The starting design is a 70-residue minibinder that lies along the N-terminal stretch of a GIN domain-containing protein from Vibrio cholerae. All structures described here are computed models of the complex, and the binding outcomes are predictions drawn from them, not measurements.

Target sequence: MNGSLNHLILNGDQKVDVTELSAKYFEITVNGIAKASLTGQVAFFNASLNGLAELDAANLKSEDGRVEVNGAGIAKLNVSSELNARVNGSGSVEYLGTPVNLKTEVNGSGSITSVP

Starting binder sequence: PKEKSLDLSDWEIEYPILDGEEVVYDDDKPVIEIREGEVIHTVELRKDDDGNLTLEIDSDGSEITIKRLR

The two are predicted to dock like this:
Amino acid sequence: MNGSLNHLILNGDQKVDVTELSAKYFEITVNGIAKASLTGQVAFFNASLNGLAELDAANLKSEDGRVEVNGAGIAKLNVSSELNARVNGSGSVEYLGTPVNLKTEVNGSGSITSVP
Amino acid sequence: PKEKSLDLSDWEIEYPILDGEEVVYDDDKPVIEIREGEVIHTVELRKDDDGNLTLEIDSDGSEITIKRLR
Repeated sequence: MNGSLNHLILNGDQKVDVTELSAKYFEITVNGIAKASLTGQVAFFNASLNGLAELDAANLKSEDGRVEVNGAGIAKLNVSSELNARVNGSGSVEYLGTPVNLKTEVNGSGSITSVP
Repeated sequence: PKEKSLDLSDWEIEYPILDGEEVVYDDDKPVIEIREGEVIHTVELRKDDDGNLTLEIDSDGSEITIKRLR
């Protein structure tokens, strides 16, 4: 009947805009130097950035989020309930919202920060 | 550069047409191949038995917009 876009895999160097996401689960994997912009709402958002990727998911309203940045990439998330974030390397995670459960880990010179 | 779109059920994918484009089928899955000189950019759609969609994009230098149509 209806297909729900649940996984997006970006390999290489591209710019991808995804609008009006509406799903229970959405996962994005970026391998390389791609730039992605996500807009919509999901219950659970899972992101893996490998390389020099940029992910702008500030307009993706997520209840629970999981993000791993491996390398020098930048991820911005908007989470309301839970965030599990890990940075391995020099990259960064910025998050909007006030998650009541926050788990963070930074291995290297990167950062995970709350933004207004 | 010119742009074109492909409707995939409830989703529209907009992509540039650089030196040409072709829609092929790999195991009954649509794959958009976009040529830029010697380089082939691809967008592949996969669907599992539960109707969940995966898009995999292999590209260097393309700009792609994915919109939900309904």

Binder strands 6 and 7 and their connecting turn pair with the target through backbone hydrogen bonds. Binder L53, L55, I57 and I66 meet a series of nonpolar target residues, including L5, L8, L10, V16 and V18, while binder W11 reaches from strand 2 to target L5 and L21. Each round modifies the best design so far, called the reference.

Round 1 introduces L55F+E56D and is predicted to weaken binding. In strand 6, L55 rests against target L8, while E56 lies against target I9 and hydrogen-bonds to target N11. The variant cannot be placed reliably. The aromatic ring may fit poorly, or the shorter aspartate may fall short of its partner.

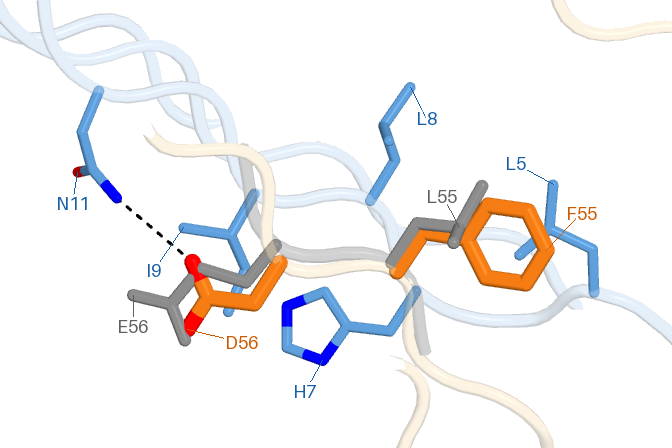
L55F+E56D near target L8, I9 and N11, with old side chains in gray, new ones in orange and target residues in blue. Dashes in these pictures mark polar contacts in a single prediction; the text counts only contacts that most of the models share.

In round 2, R46A+D60E+K67R leaves predicted binding essentially unchanged and is not retained. Position 46, in strand 5, gives up a glancing contact with target I9, and position 67, in strand 7, still only brushes target T19. E60 loses the hydrogen bond that D60 makes to the backbone of target D13, suggesting that this bond is dispensable.

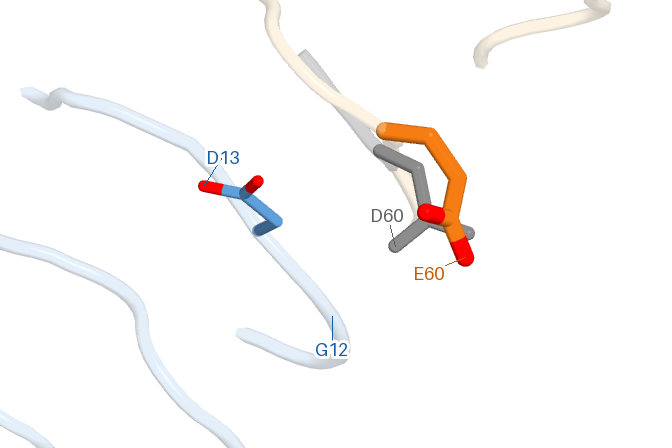
D60E beside target G12 and D13.

L55Y+E56W+G61K, in round 3, is predicted to weaken binding greatly. Large rings replace the side chains facing target L8, I9 and N11, and lysine replaces the turn glycine that pairs with target D13. No dependable binding mode emerges, so crowding and strain in the turn both remain possible causes.

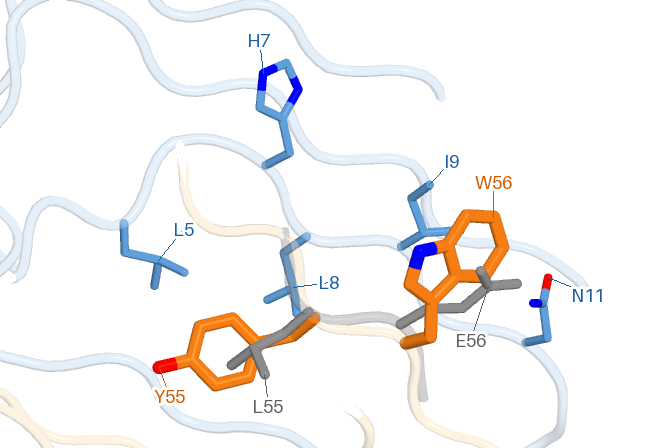
L55Y+E56W near target L8, I9 and N11.

Round 4 tests S59A+D60I+S62M+T65S, which is predicted to strengthen binding and becomes the reference. Around the turn, A59 preserves backbone pairing with target N11 and D13 and packing against target Q14, and M62 remains paired with target K15. I60 gives up the hydrogen bond to target D13, while S65, like the threonine before it, grazes target D17. No new contact accounts for the gain.

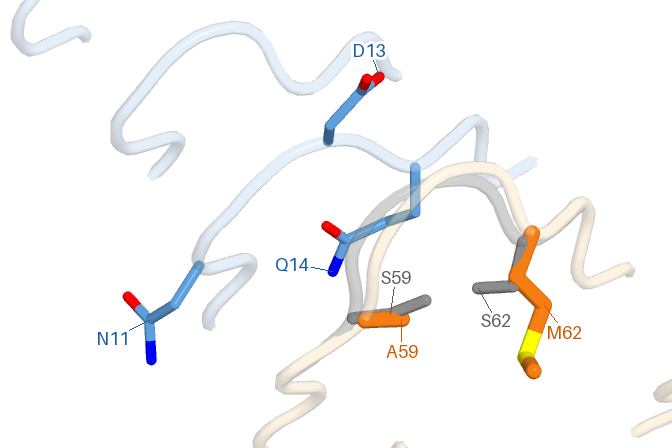
S59A+S62M with target N11, D13 and Q14.

With E56M+A59R in round 5, predicted binding weakens sharply, and the binder's placement becomes uncertain. Methionine is a poor substitute for the carboxylate that hydrogen-bonds to target N11. Arginine may also be too large beside target Q14, where serine and alanine both fit.

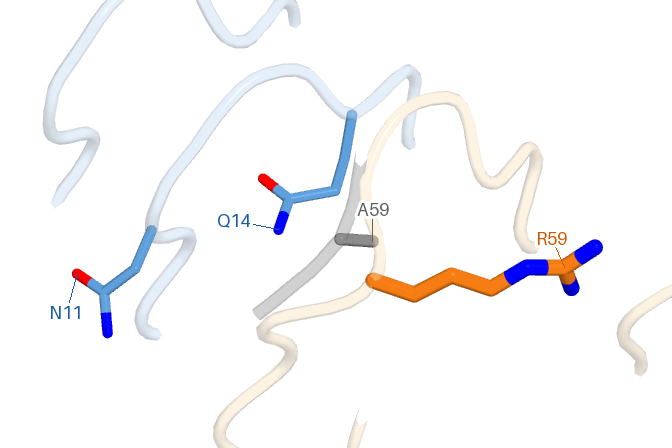
A59R beside target N11 and Q14.

Round 6 combines W11F+E56F and is predicted to weaken binding. F11 retains the packing against target L5 and L21, and F56 stays against target I9 but cannot hydrogen-bond to target N11. That loss, or the smaller ring at position 11, may outweigh the contacts gained by binder K47 and I57.

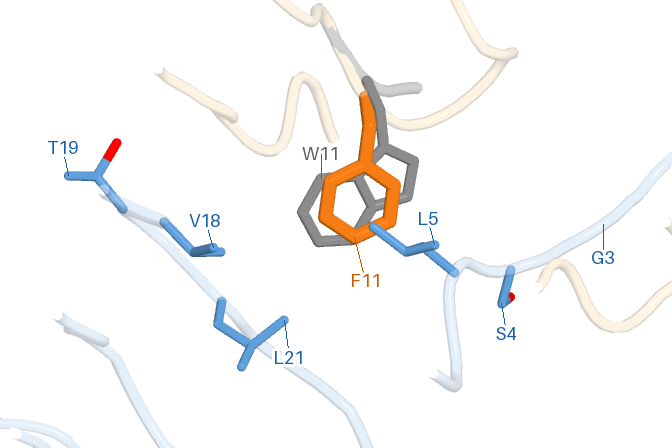
W11F near target G3, L5 and L21.

For E56G+R68T in round 7, the prediction is much weaker binding. G56 loses the bond to target N11 and most of the contact with target I9, and glycine generally favors strands poorly. In strand 7, T68 remains against target E20 and bonds to its backbone, but lacks the hydrogen bonds that R68 makes to the backbone of target T19 and S22. Both sites may contribute.

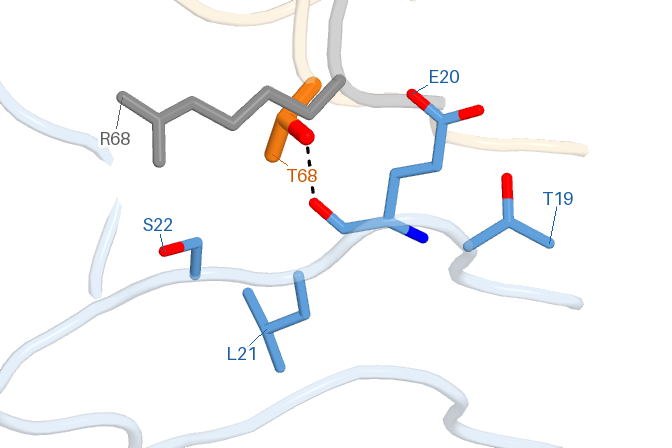
R68T alongside target T19, E20, L21 and S22.

Round 8 makes P1S+D7E, which is predicted to strengthen binding and is carried forward. Neither the N-terminal residue nor position 7, in strand 1, has a lasting contact with the target before or after, so the interface offers no direct explanation.

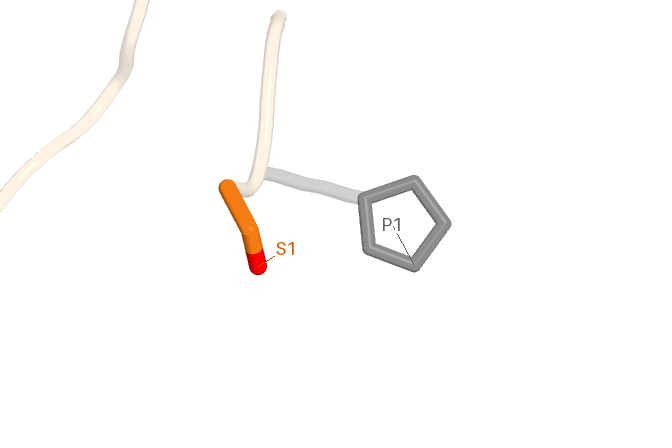
P1S, with the old binder superimposed on the new pose and no target residue near enough to draw.

In round 9, W11F+T54N+I57Y+D58P is predicted to weaken binding severely, and no reliable complex results. In the reference, W11 meets target L5 and L21, T54 meets target H7, I57 nestles among target L8, L10 and Q14, and D58 lies against target N11. Tyrosine may overfill its site, and proline, lacking a backbone NH, may distort strand 6, although neither effect is isolated.

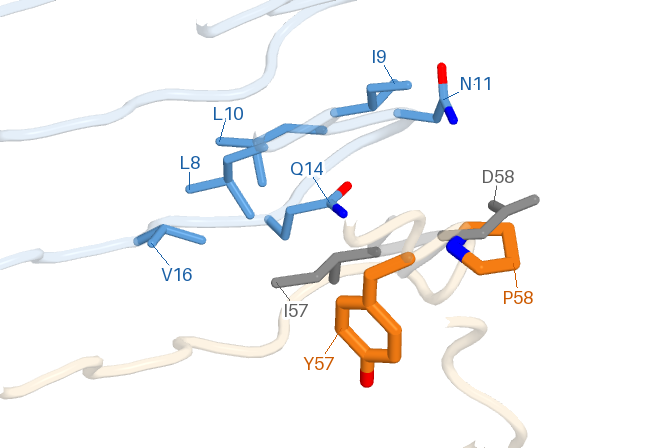
I57Y+D58P near target L8, L10, N11 and Q14.

I57D+D58E+I64V+I66V, in round 10, is also expected to weaken binding greatly and leaves the pose unresolved. Aspartate brings a charge to the largely nonpolar site of I57, a plausible penalty. The accompanying substitutions lengthen the side chain beside target N11 and shorten side chains in strand 7, where I66 reaches target L8, V16 and V18.

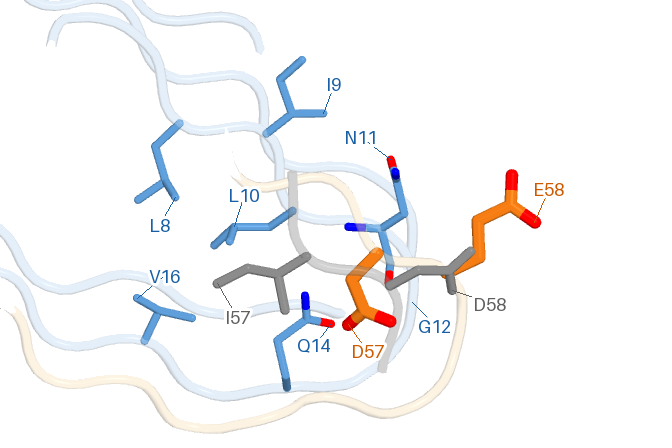
I57D+D58E near target L10, N11, Q14 and V16, with the variant superimposed on the earlier design's pose.

Round 11 brings D28L+I32V+K67R, and predicted binding weakens substantially. R67 trades the lysine's packing against target E20 for a faint contact with target T19, and R68 loses its backbone pairing with that threonine. Binder L55 shifts from target L5 to target L8, which I66 no longer reaches. Positions 28, in a loop, and 32, in strand 4, do not engage the target and might act through the binder's fold.

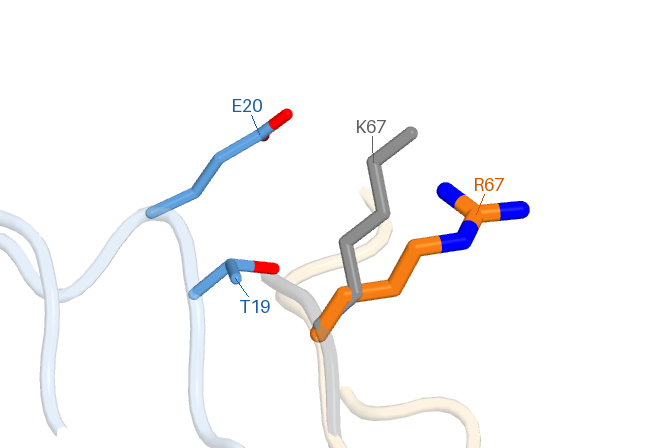
K67R beside target T19 and E20.

In round 12, N52R+L55Q+I57V+A59Y is predicted to weaken binding markedly. All four lie in strand 6, where the reference side chains meet target N6, L5, L10 and Q14, respectively. The variant has no trustworthy pose, but a polar residue at 55, less bulk at 57 and a large ring at 59 could each disturb the fit.

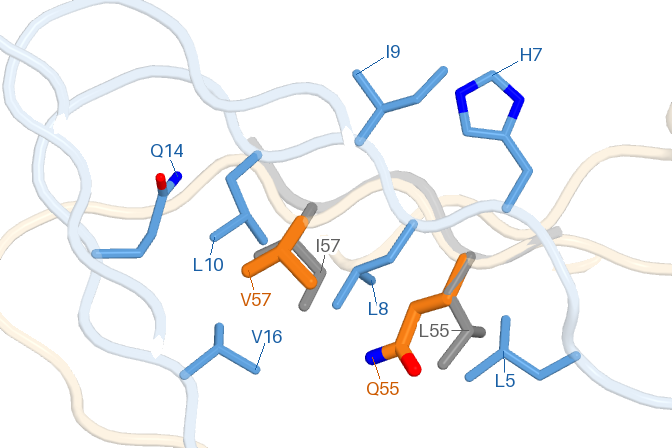
L55Q+I57V near target L5, L8, L10 and Q14.

Round 13 tests N52E+I64K, with far weaker predicted binding. E52 adds a hydrogen bond to target N6, and K64 keeps the backbone pairing with target K15 and D17. However, W11 loses target L21 and I66 loses target L8 and V18, although L55 picks up target L8. A positive charge near target K15 and V16 may unsettle the packing along strand 7.

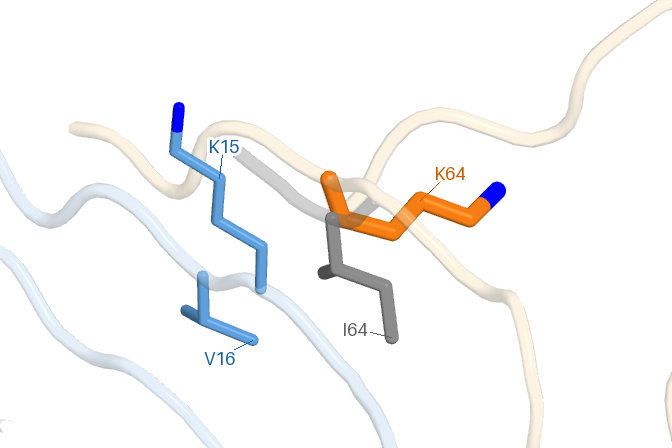
I64K beside target K15 and V16.

I13V+T42I, in round 14, is predicted to weaken binding. These positions, in binder strands 2 and 5, make no sustained target contact in either form. L55 again moves from target L5 to target L8 as I66 lets go of the latter, but any link to the outcome is unclear.

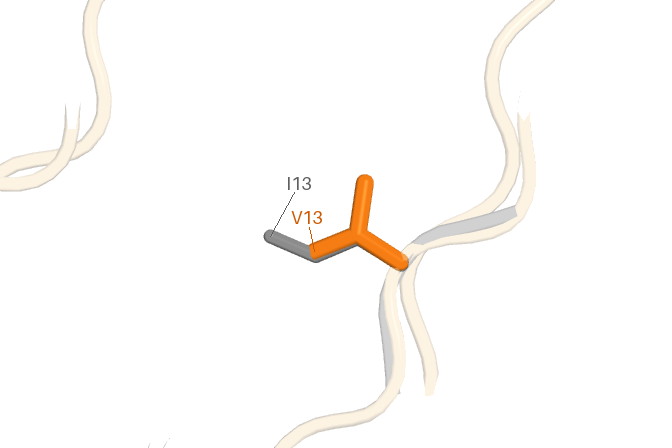
I13V, with no target residue close enough to show.

Round 15 applies R46K+E56A+I60H+K67N, and modeled binding weakens. H60 gains packing against target G12 and N67 exchanges contact with target E20 for a hydrogen bond to target T19, while K46 falls out of reach of target I9. A56 only grazes that isoleucine and loses the bond to target N11. This loss, together with reduced backbone pairing at binder G61 and R68, may outweigh the gains.

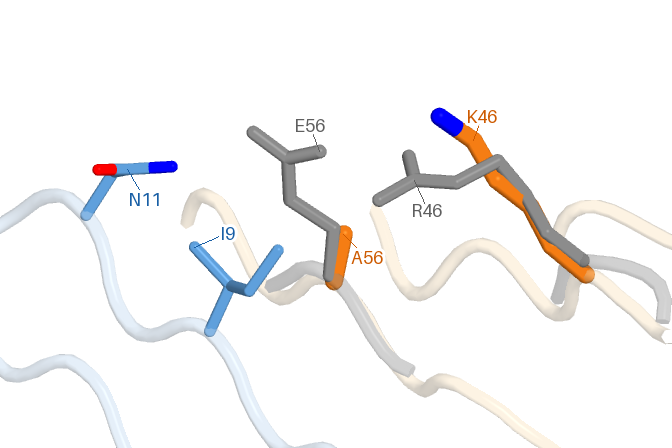
R46K+E56A near target I9 and N11.

In round 16, L8V+K29E+K67R is predicted to strengthen binding and becomes the reference. Binder positions 8 and 29, in strands 1 and 4, stay out of steady contact with the target. R67 leaves target E20 and brushes target T19, and L55 takes over target L8 from I66 while releasing target L5. The same changes appear in round 11 with the opposite outcome, so they do not explain the gain, and the substitutions outside the interface may matter more.

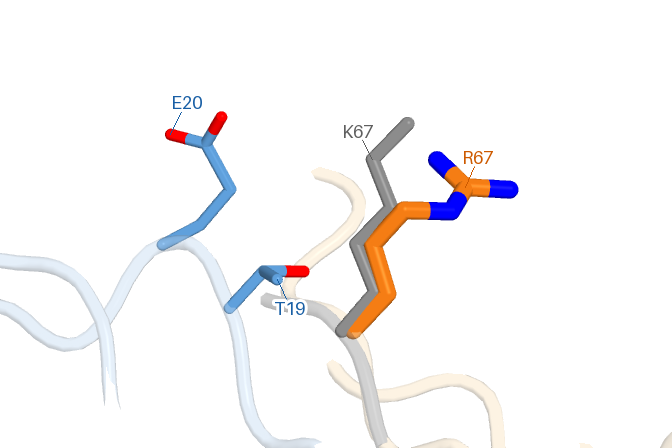
K67R with target T19 and E20.

D49E+R70N, in round 17, makes no appreciable difference to predicted binding, and the reference stands. Both are loop positions without persistent target contacts. Binder R68 loses its hydrogen bond to the backbone of target S22, apparently at little cost.

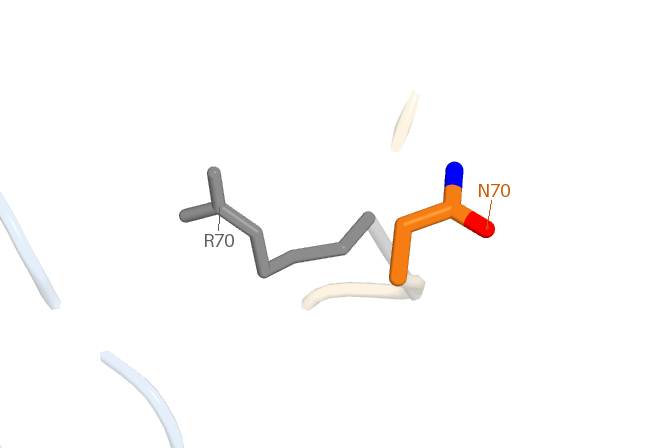
R70N, with no target residue within drawing range.

Round 18 introduces D10G+R70K, which is predicted to strengthen binding and is kept. Whereas D10 only skims target N2, G10 hydrogen-bonds to it through the backbone, and neighboring binder S9 replaces G51 as the backbone partner of target G3. Glycine's flexibility may let this loop settle against the target's N-terminus. K70 makes no lasting contact, though its contribution cannot be separated, and the bond from R68 to target S22 is lost.

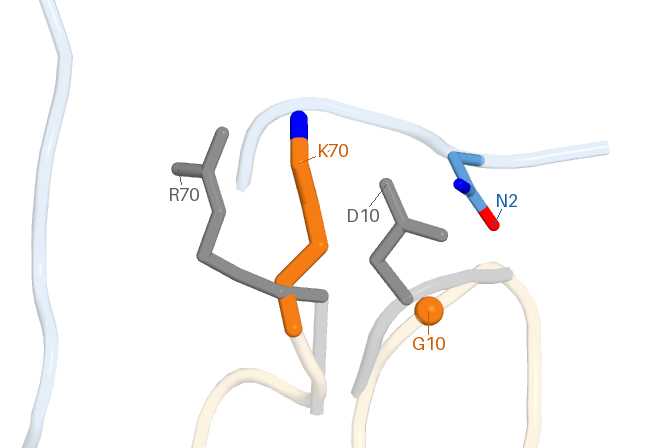
D10G+R70K, shown with target N2.

With L18E+G61N in round 19, binding is predicted to weaken greatly. Binder loop position 18 remains off the interface, and N61 preserves the backbone pairing with target D13, so the contacts leave the result unexplained. The turn may need a conformation best suited to glycine, or the new charge may disturb the binder's fold.

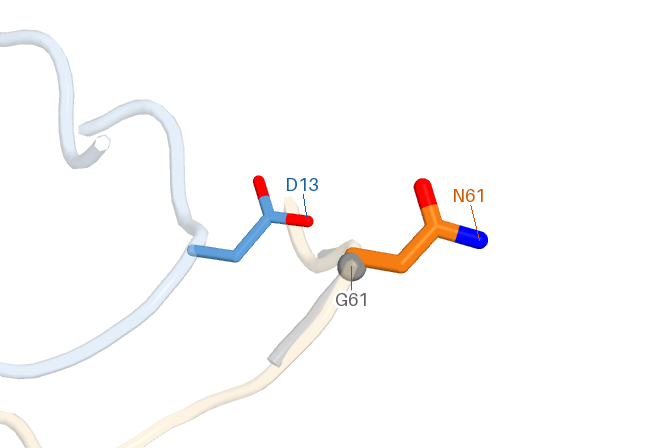
G61N beside target D13.

The best design overall comes from round 18 and is predicted to bind far more strongly than the start. It carries P1S+D7E+L8V+D10G+K29E+S59A+D60I+S62M+T65S+K67R+R70K.

Final binder sequence: SKEKSLEVSGWEIEYPILDGEEVVYDDDEPVIEIREGEVIHTVELRKDDDGNLTLEIDAIGMEISIRRLK

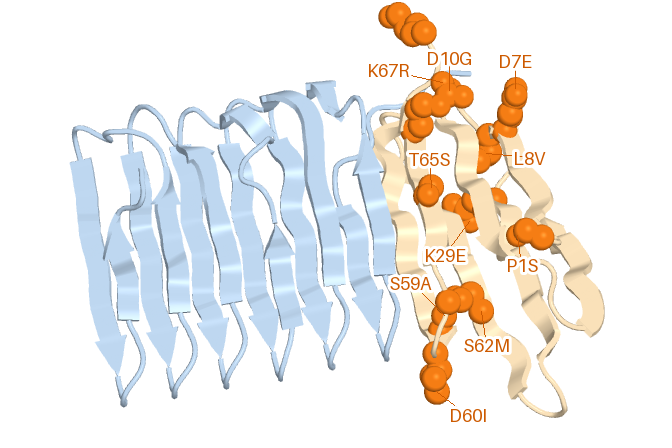
The final complex, with the target in pale blue, the binder in pale orange and side chains that differ from the start as orange spheres.

For this target, the predictions favor a hairpin that pairs with the backbone from target S4 to T19, supported by aliphatic side chains. Binder L53, L55, I57 and I66 meet target L5, L8, L10, V16 and V18, W11 covers target L5 and L21, and isoleucine appears suitable at 64. Glutamate seems well matched to position 56, being long enough to lie against target I9 and polar enough to bond to target N11. Every variant replacing it fares worse, although always with other substitutions present. The favored design also has a small residue at 59, glycine at 10 and 61, and arginine at 68 against target E20.

The predictions disfavor combinations that put aromatic or polar residues at 55 or 57, proline in strand 6, bulk at 59 or lysine at 64. Positions 60, 67 and 70 appear more permissive. Substitutions outside the interface shift predicted binding in both directions and should not be assumed neutral.